# Design review: a minibinder against an FRG domain-containing protein

The target is an FRG domain-containing protein from Acinetobacter baumannii, possibly a single domain of it. Its site combines strands available for backbone pairing with a largely hydrophobic surface framed by helices. All structures and outcomes here are computational predictions, with no laboratory measurement behind them.

Target sequence: MQQSQLAVYAQHYGVETRLLDWTKNPFVASYFACSHALKMNYDPNSKFCIWVLNSESITNELNQVLEVLDPPKGLNQHISHQQGVLTYTKNHIKIFNKFGTRPCLKDILKYYESGYRLLKITLGYELIVELFNYCNIHNFNACHLFRGANGAAMHTTDLLNFDDYKYPIED

Starting binder, 69 residues: MSEKEDIIEAIKEDEELKEEFEELEVEIVKDEKGKVVRLLISKKPSKVSDLMQLLQTNLGFDIGQFEFE

Modelled complex:
């Protein structure tokens, strides 16, 4: 089993991996952006980024450090994974030589992108608040994307984080 | 190369393009020798409706992972 395929199975069972989820559904992408942003100690001057990537036209240079994988059938029981792909960062020696640490995907794409269509969308602090509410109105939240008690627990966590995000405790 | 940098500056100074660029960010990517190798253009929507329209208008592609800067 390739290391990337093993990482896909590990991610499915909750193990942190170097796999990143992509989707073709704007609401799903927006929900995950909000959920991720709500978990951070957010500086109002910080920016979040959404990347739009044509995974069908990855260049030879980018392919040396990034692998595109289809999710295994049978592991994706939720709508959030039905129309997406995963990316796996590889060739870690080359990456460490260039960046000195484990880079985020944005740094890899900025450096190695060389002609495929890549769109970066920057999201400000106030847009995250509005976007989270917008996704909720359209039922793109954890209880609708994930079933059972896990979905309910994630949704409750998102709501608690949202309250803290809107009304941060100043220190 | 300096050619790309000159193009960026000309666009920023064009009066008809200034309004369009208010919601754009242009980033110059250079190699280890300082040579310009790529322009990265990003969009900075101010409203959810603009964001959703942007995502829907650029569809056919994978919409990616969200990361902090």
């Amino acid at each position: 089993m390739q290391q990337s395929q093993l990482a896909v199975y590990a991610q499915h069972y909750g193990v942190e991996t170097r796999l990143l989820d992509w989707t073709k559904n704007p609401f799903v992408a927006s929900y995950f952006a909000c959920s991720h942003a709500l978990k951070m100690n957010y500086d109002p001057n910080s920016k979040f980024c959404i990347w739009v990537l044509n995974s069908e036209s990855i260049t030879n240079e980018l392919n040396q450090v990034l692998e595109v994988l289809d999710p295994p059938k049978g592991l994706n029981q939720h709508i959030s994974h039905q129309q997406g792909v995963l990316t796996y960062t590889k060739n870690h020696i080359k990456i460490f030589n260039k960046f000195g640490t484990r880079p985020c995907l944005k740094d890899i794409l900025k450096y190695y992108e060389s002609g495929y269509r890549l769109l970066k969308i920057t999201l400000g602090y106030e847009l995250i608040v509005e976007l989270f509410n917008y996704c909720n109105i359209h039922n793109f939240n954890a209880c609708h994307l994930f079933r059972g008690a896990n979905g309910a627990a994630m949704h409750t966590t998102d709501l608690l984080n949202f309250d803290d995000y809107k009304y941060p405790i100043e220190d | 190369m300096s050619e790309k940098e000159d193009i960026i500056e000309a666009i920023k100074e064009d009066e008809e393009l200034k309004e369009e660029f208010e919601e754009l960010e242009v980033e110059i990517v250079k190699d280890e020798k300082g040579k310009v190798v790529r322009l990265l253009i990003s969009k900075k929507p101010s409203k959810v409706s603009d964001l959703m329209q942007l995502l829907q208008t650029n569809l056919g592609f994978d919409i990616g992972q969200f990361e902090f800067e």

Initially, the binder's third helix lies against target P26, I121 and L131, and its third strand pairs with target W51 and L53. Every substitution is in the binder. Each mutant is built on and compared with the baseline, the best design so far.

## 1. Position 55

L to I at position 55 alters a third-helix residue resting on target P26, I50 and I121. The variant is predicted to lose affinity and is dropped. No reliable pose emerges, but isoleucine branches next to the backbone and may suit both helix and pocket less well.

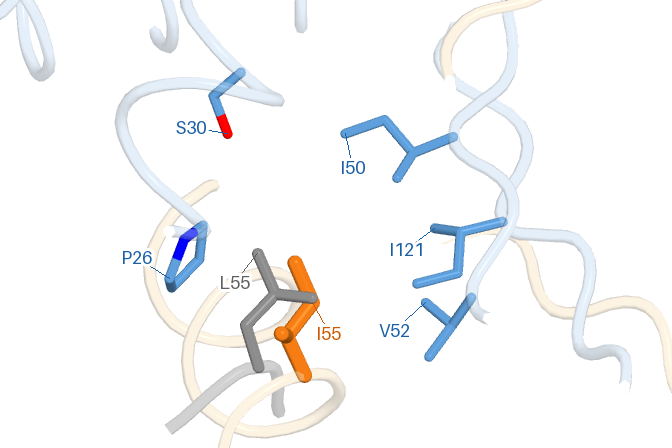
L to I at position 55, with the old side chain gray, the new one orange and target residues, including P26, I50 and I121, blue. Here and below, any dashes link polar atoms that lie close in one sampled model; only those that persist from model to model count as bonds in the text.

## 2. Positions 38, 55 and 66

This mutant combines R to K at position 38, L to A at 55 and F to S at 66. Binder R38 forms a salt bridge with target E113, L55 meets target P26, I50 and I121, and F66 covers target A29, F32, A33 and I50. The set is a predicted loss for binding and is discarded. Its placement is uncertain; reduced hydrophobic burial is a plausible cause.

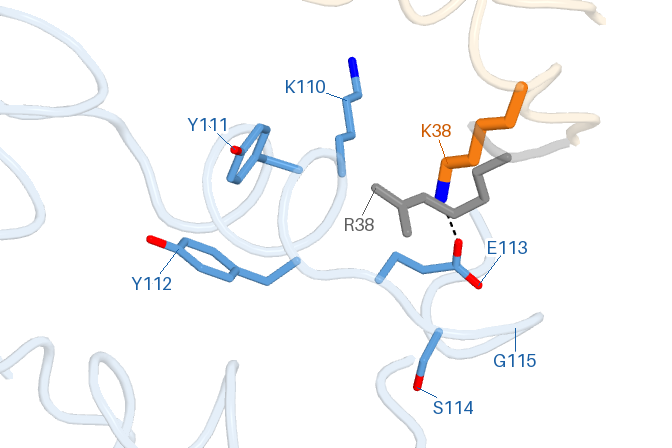
R to K at position 38, near target K110 and E113.

## 3. Position 66

F to S at position 66 now comes alone, removing the loop's ring from target A29, F32, A33 and I50. Compared with the baseline, it produces roughly equivalent predicted binding, and the baseline stays.

Serine only grazes target H36, C49 and I50. Binder E69 gains a salt bridge to target K106, while binder D62 loses its bridge to target K24. The ring seems dispensable in this pose, suggesting that the previous loss involves position 38 or 55.

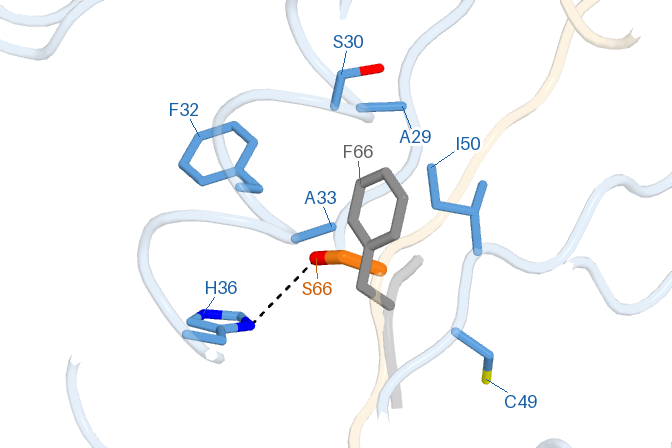
F to S at position 66, near target F32, A33, H36 and I50.

## 4. Position 25

E to K at position 25 reverses a loop charge at the fringe of target K47 and T122. With lysine in place, the binder is predicted to underperform the baseline, which stands. Repulsion from target K47 could be responsible, though there is no dependable pose to confirm it.

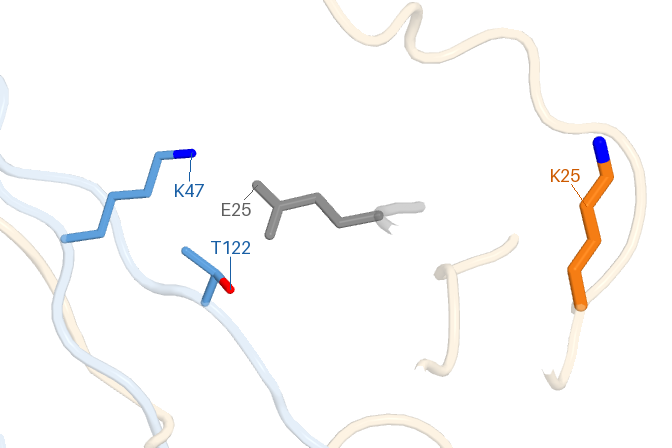
E to K at position 25, overlaid on the earlier pose beside target K47 and T122.

## 5. Position 47

K to Y at position 47 changes a binder loop residue that just brushes target L127. Owing to this substitution, the modelled complex weakens, so lysine stays. The mutant's placement is unresolved, and the faint original contact does not explain the loss.

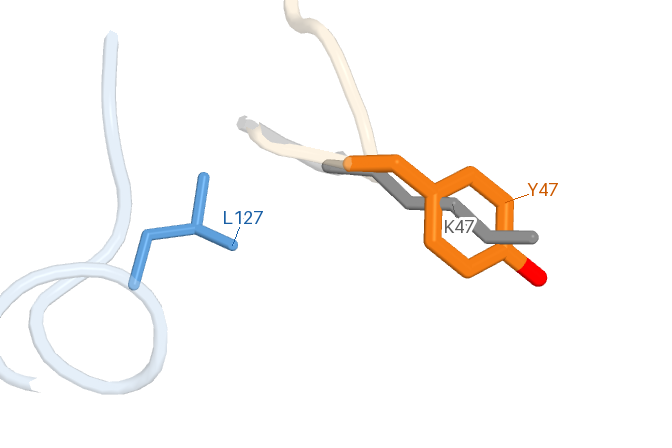
K to Y at binder position 47, beside target L127.

## 6. Positions 42, 46 and 66

S to W at position 42, S to I at 46 and F to E at 66 all fall in loops. Binder S42 touches target K120, S46 skims target L127, and F66 covers the patch around target F32. The predicted result for binding is a loss relative to the baseline, and none is kept. With no settled pose, crowding by tryptophan and charge on a nonpolar patch both remain possible causes.

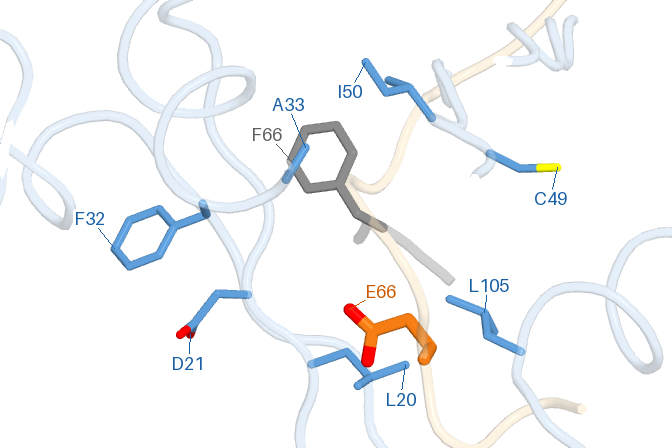
F to E at position 66, overlaid on the earlier pose near target F32, A33 and I50.

## 7. Positions 25, 46 and 61

This mutant carries E to I at position 25, S to Q at 46 and F to I at 61. The first two sites are peripheral, whereas F61, on the binder's third strand, lies against target V52 and N54. The variant loses predicted affinity and is set aside. It cannot be placed reliably; losing either the ring or the acidic side chain may matter.

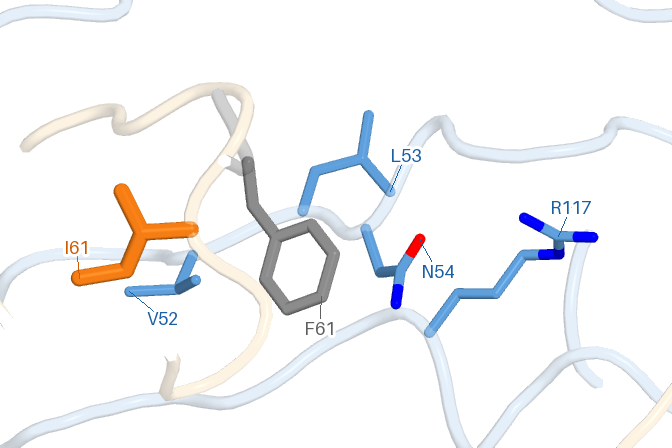
F to I at position 61, near target V52, L53 and N54.

## 8. Positions 46, 55 and 63

S to G at position 46 accompanies L to Q at 55 and I to Y at 63. Binder S46 skims target L127 and L55 occupies its hydrophobic pocket. Binder I63 pairs with the backbone of target T23 and contacts P26, A29 and V52. The combination is a computed loss for binding and is dropped. No clear pose results, perhaps because glutamine buries a polar group or tyrosine needs too much room.

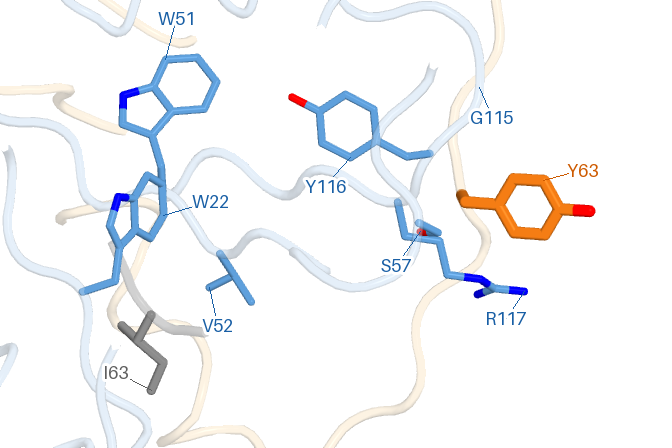
I to Y at position 63, overlaid on the earlier pose near target W22, W51 and V52.

## 9. Position 51

L to P at position 51 replaces a third-helix residue seated on target I121, L123 and L131. Against the baseline, it produces looser predicted binding, so leucine stays. The pose is uncertain, but proline lacks the backbone NH that helices use and probably distorts this one while also reducing packing.

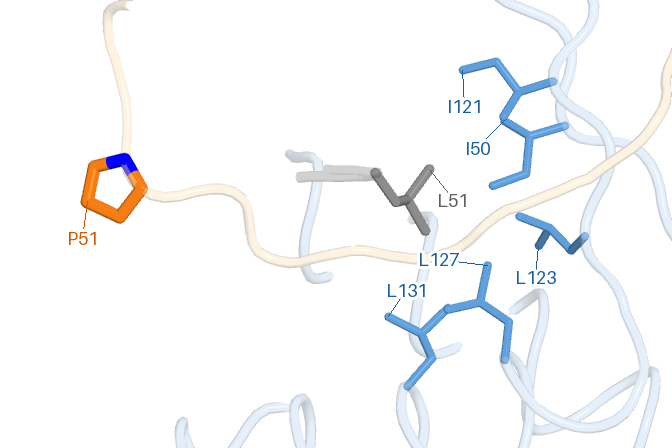
L to P at position 51, overlaid on the earlier pose near target I121, L123 and L131.

## 10. Position 38

R to D at position 38 reverses a charge on the second strand. The arginine forms a salt bridge with target E113 and hydrogen bonds to the backbone of target K110 and E113. With aspartate in place, the binder is predicted to outperform the baseline, and replaces it.

Binder D38 hydrogen bonds to the backbone of target S114, G115 and Y116. Target Y116 also gains backbone pairing with binder L39 and packing from binder K4. A short carboxylate suits a loop's backbone NH groups and may let the strand approach more closely, outweighing the lost salt bridge.

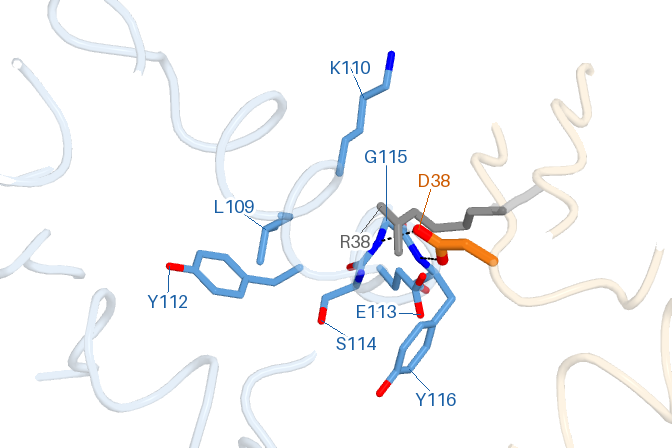
R to D at position 38, beside target E113, S114, G115 and Y116.

## 11. Position 42

S to W at position 42, alone this time, enlarges a loop residue touching target K120. Owing to the tryptophan, the predicted complex weakens greatly, and serine stays. No trustworthy pose remains. The ring probably lacks room, which could also have contributed in mutant 6.

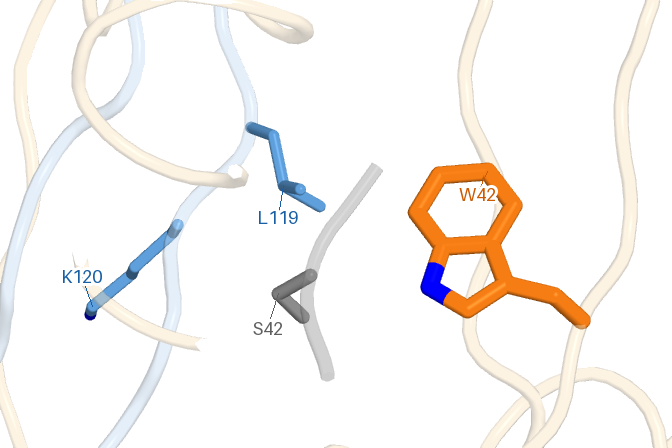
S to W at position 42, overlaid on the earlier pose beside target L119 and K120.

## 12. Positions 4, 49 and 63

K to F at position 4 joins S to A at 49 and I to L at 63. Binder K4, on the first helix, touches target Y116; binder S49 has no consistent partner; binder I63 meets target T23 and P26. The predicted result for binding is a large gain over the baseline, and all three carry forward.

The pose shifts. Binder F4 nestles among target V52, R117, L118 and L119, and binder A49 meets target Y134. Binder L63 keeps the earlier contacts and adds target A29, I50 and V52. On the second strand, V37 now pairs with target K120, and D38 moves to target K120 and T122. Broader hydrophobic packing likely helps, but no single substitution can be credited.

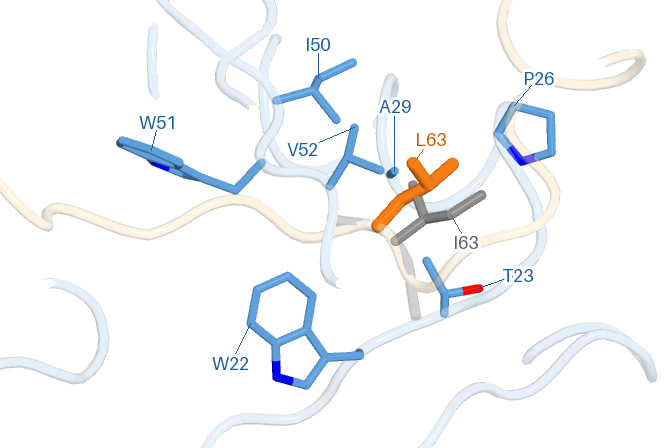
I to L at position 63, among target P26, A29, I50 and V52.

## 13. Position 67

E to Y at position 67 replaces a tail residue hydrogen bonded to target H36. The variant is expected to lose affinity and is not kept. In a shifted pose, tyrosine merely brushes target D21, and binder I41 loses backbone pairing with target G124. The ring apparently offers little in exchange for the polar contact.

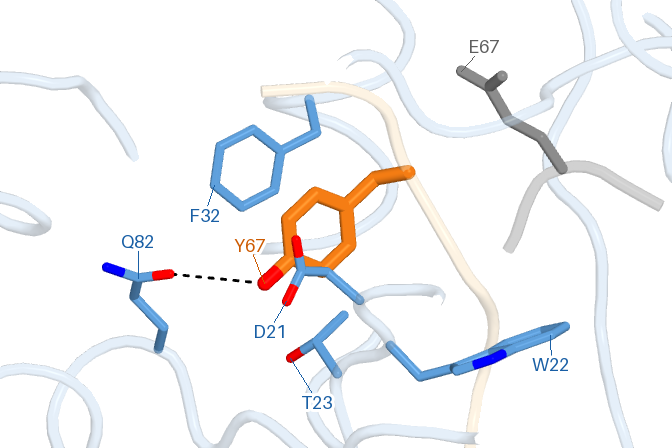
E to Y at position 67 near target D21 and W22, with the old binder overlaid on the new pose.

## 14. Positions 49, 66 and 67

The substitutions are A to F at position 49, F to G at 66 and E to Q at 67. Binder A49 touches target Y134, F66 now rests on target L20 and W22, and E67 bonds to target H36. Together they are a large predicted loss for binding, leaving the baseline unchanged.

Binder F49 spreads across target P26, F27, S30, L131, Y134 and C135, but the pose moves and binder V48 leaves target L131 and Y134. Both altered tail residues nearly disengage. The new ring may displace existing packing while the tail loses its grip.

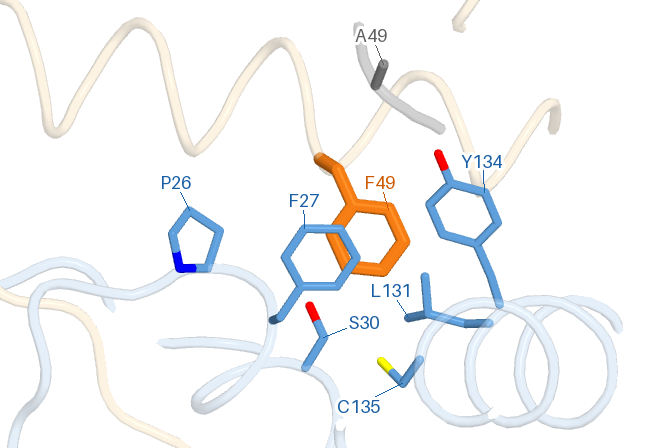
A to F at position 49 near target F27, L131 and Y134, with the old binder overlaid on the new pose.

## 15. Position 55

L to M at position 55 changes a leucine that, in the current pose, rests only on target P26. Compared with the baseline, it produces tighter predicted binding and is adopted. Methionine keeps that contact and reaches target I50 and I121, although binder V48 loses target L131. A longer, flexible, unbranched chain probably fits this recess better, consistent with the earlier loss from isoleucine.

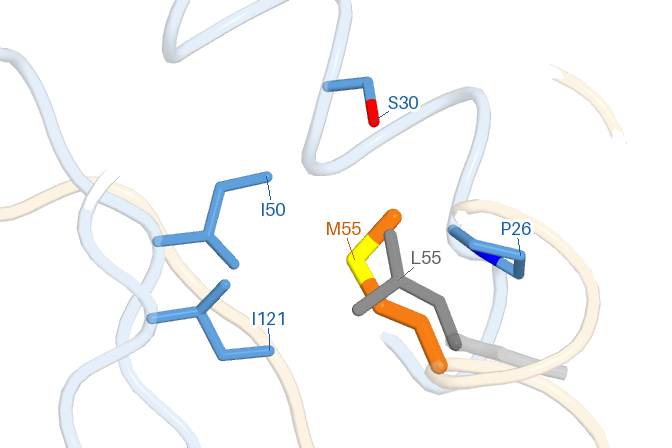
L to M at position 55, against target P26, I50 and I121.

## 16. Positions 52, 56 and 69

This mutant has M to F at position 52, Q to A at 56 and E to T at 69. Binder M52 contacts target P26, F27, L131 and Y134, Q56 touches target P26, and E69 grazes target C104 and D107. With these in place, the binder is predicted to fall far short of the baseline, which stands.

The pose shifts, leaving binder F52 on target P26 and S30, A56 scarcely in contact and T69 without a steady partner. Binder M55 also loses target I50. A rigid ring may fail to follow methionine between the target helices, though its effect is not isolated.

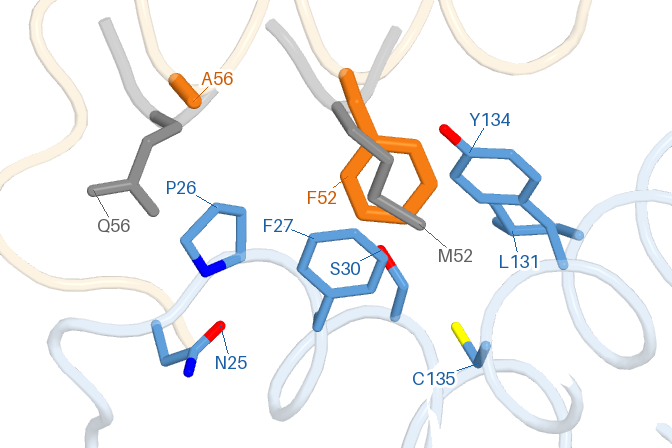
M to F at position 52 and Q to A at 56, near target P26, F27 and Y134.

## 17. Positions 36, 59 and 63

V to F at position 36 comes with L to N at 59 and L to Q at 63. Binder V36 skims target L119, binder L59 rests on it, and binder L63 sits among target P26, A29, I50 and V52. Owing to these substitutions, the modelled complex weakens sharply, and they are discarded. No convincing pose emerges; replacing interface leucines with polar amides is a likely contributor.

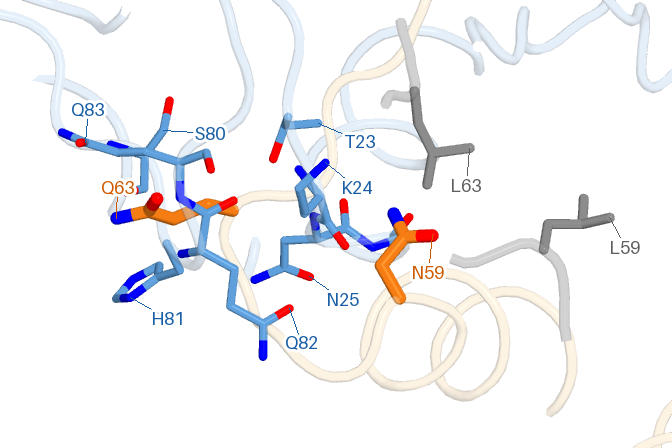
L to Q at position 63 and L to N at 59, overlaid on the earlier pose near target T23, P26 and Q82.

## 18. Position 64

G to Y at position 64 adds a side chain where the third strand pairs with the backbone of target W51. The computed result for binding is a large loss relative to the baseline, so glycine stays. The mutant has no reliable placement. Close strand pairing may leave no room for a ring, or may need glycine's backbone freedom.

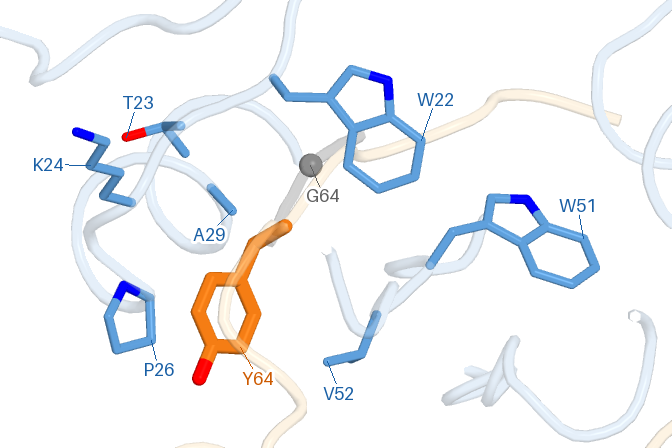
G to Y at position 64, near target W22, W51 and V52.

## 19. Positions 38, 51 and 63

This mutant combines D to W at position 38, L to F at 51 and L to Y at 63. Binder D38 hydrogen bonds to target T122, L51 contacts target L123 and L131, and L63 fills the pocket by target A29. The variant is predicted to lose much of its affinity and is dropped. Its pose is unresolved, and both aromatic crowding and lost aspartate hydrogen bonds are plausible causes.

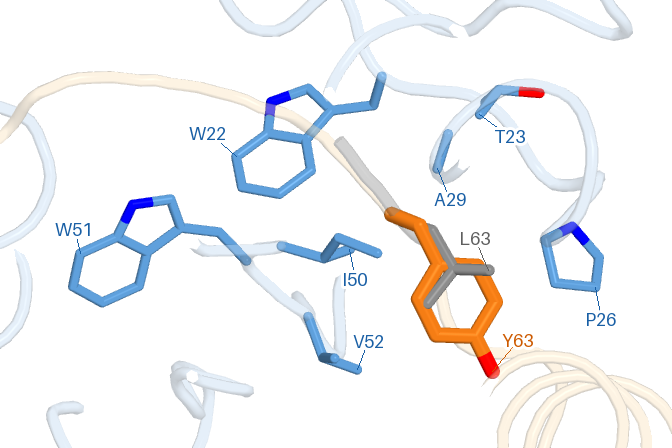
L to Y at position 63, near target P26, A29, I50 and V52.

## What the predictions favor

The best design is mutant 15, predicted to bind far better than the start. It carries K to F at position 4, R to D at 38, S to A at 49, L to M at 55 and I to L at 63.

Final sequence: MSEFEDIIEAIKEDEELKEEFEELEVEIVKDEKGKVVDLLISKKPSKVADLMQLMQTNLGFDLGQFEFE

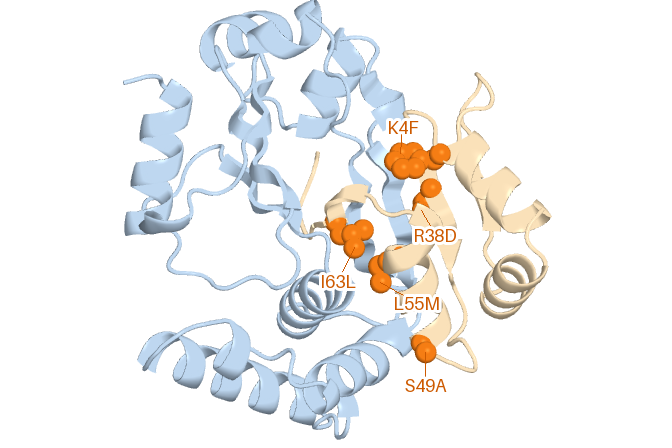
The final complex, with the target pale blue, the binder pale orange and side chains that differ from the start as orange spheres.

The predictions favor a hydrophobic helix held between paired strands. Binder V37, L39 and I41 pair with target K120, T122 and G124, while binder D62, L63 and G64 pair with target L53, T23 and W51. On the helix, binder V48, L51, M52 and M55 cover the surface around target P26, I121, L131 and Y134. Nonaromatic hydrophobic side chains suit this face, with methionine preferred at 55.

Elsewhere on the binder, the predictions favor a short hydrogen-bond acceptor at 38, glycine at 64 and glutamate at 67. Phenylalanine at 4, alanine at 49 and leucine at 63 are supported as a group. Binder L59, F61, F66 and F68 extend the nonpolar contact, and binder K44 and D62 form salt bridges with target E130 and K24.

Single substitutions argue against large rings at binder positions 42 and 64, proline at 51, isoleucine at 55, lysine at 25 and tyrosine at 47 or 67. Combined mutants suggest, less firmly, avoiding polar amides at 55, 59 and 63 and aromatic bulk at 49, 51, 52 and 63.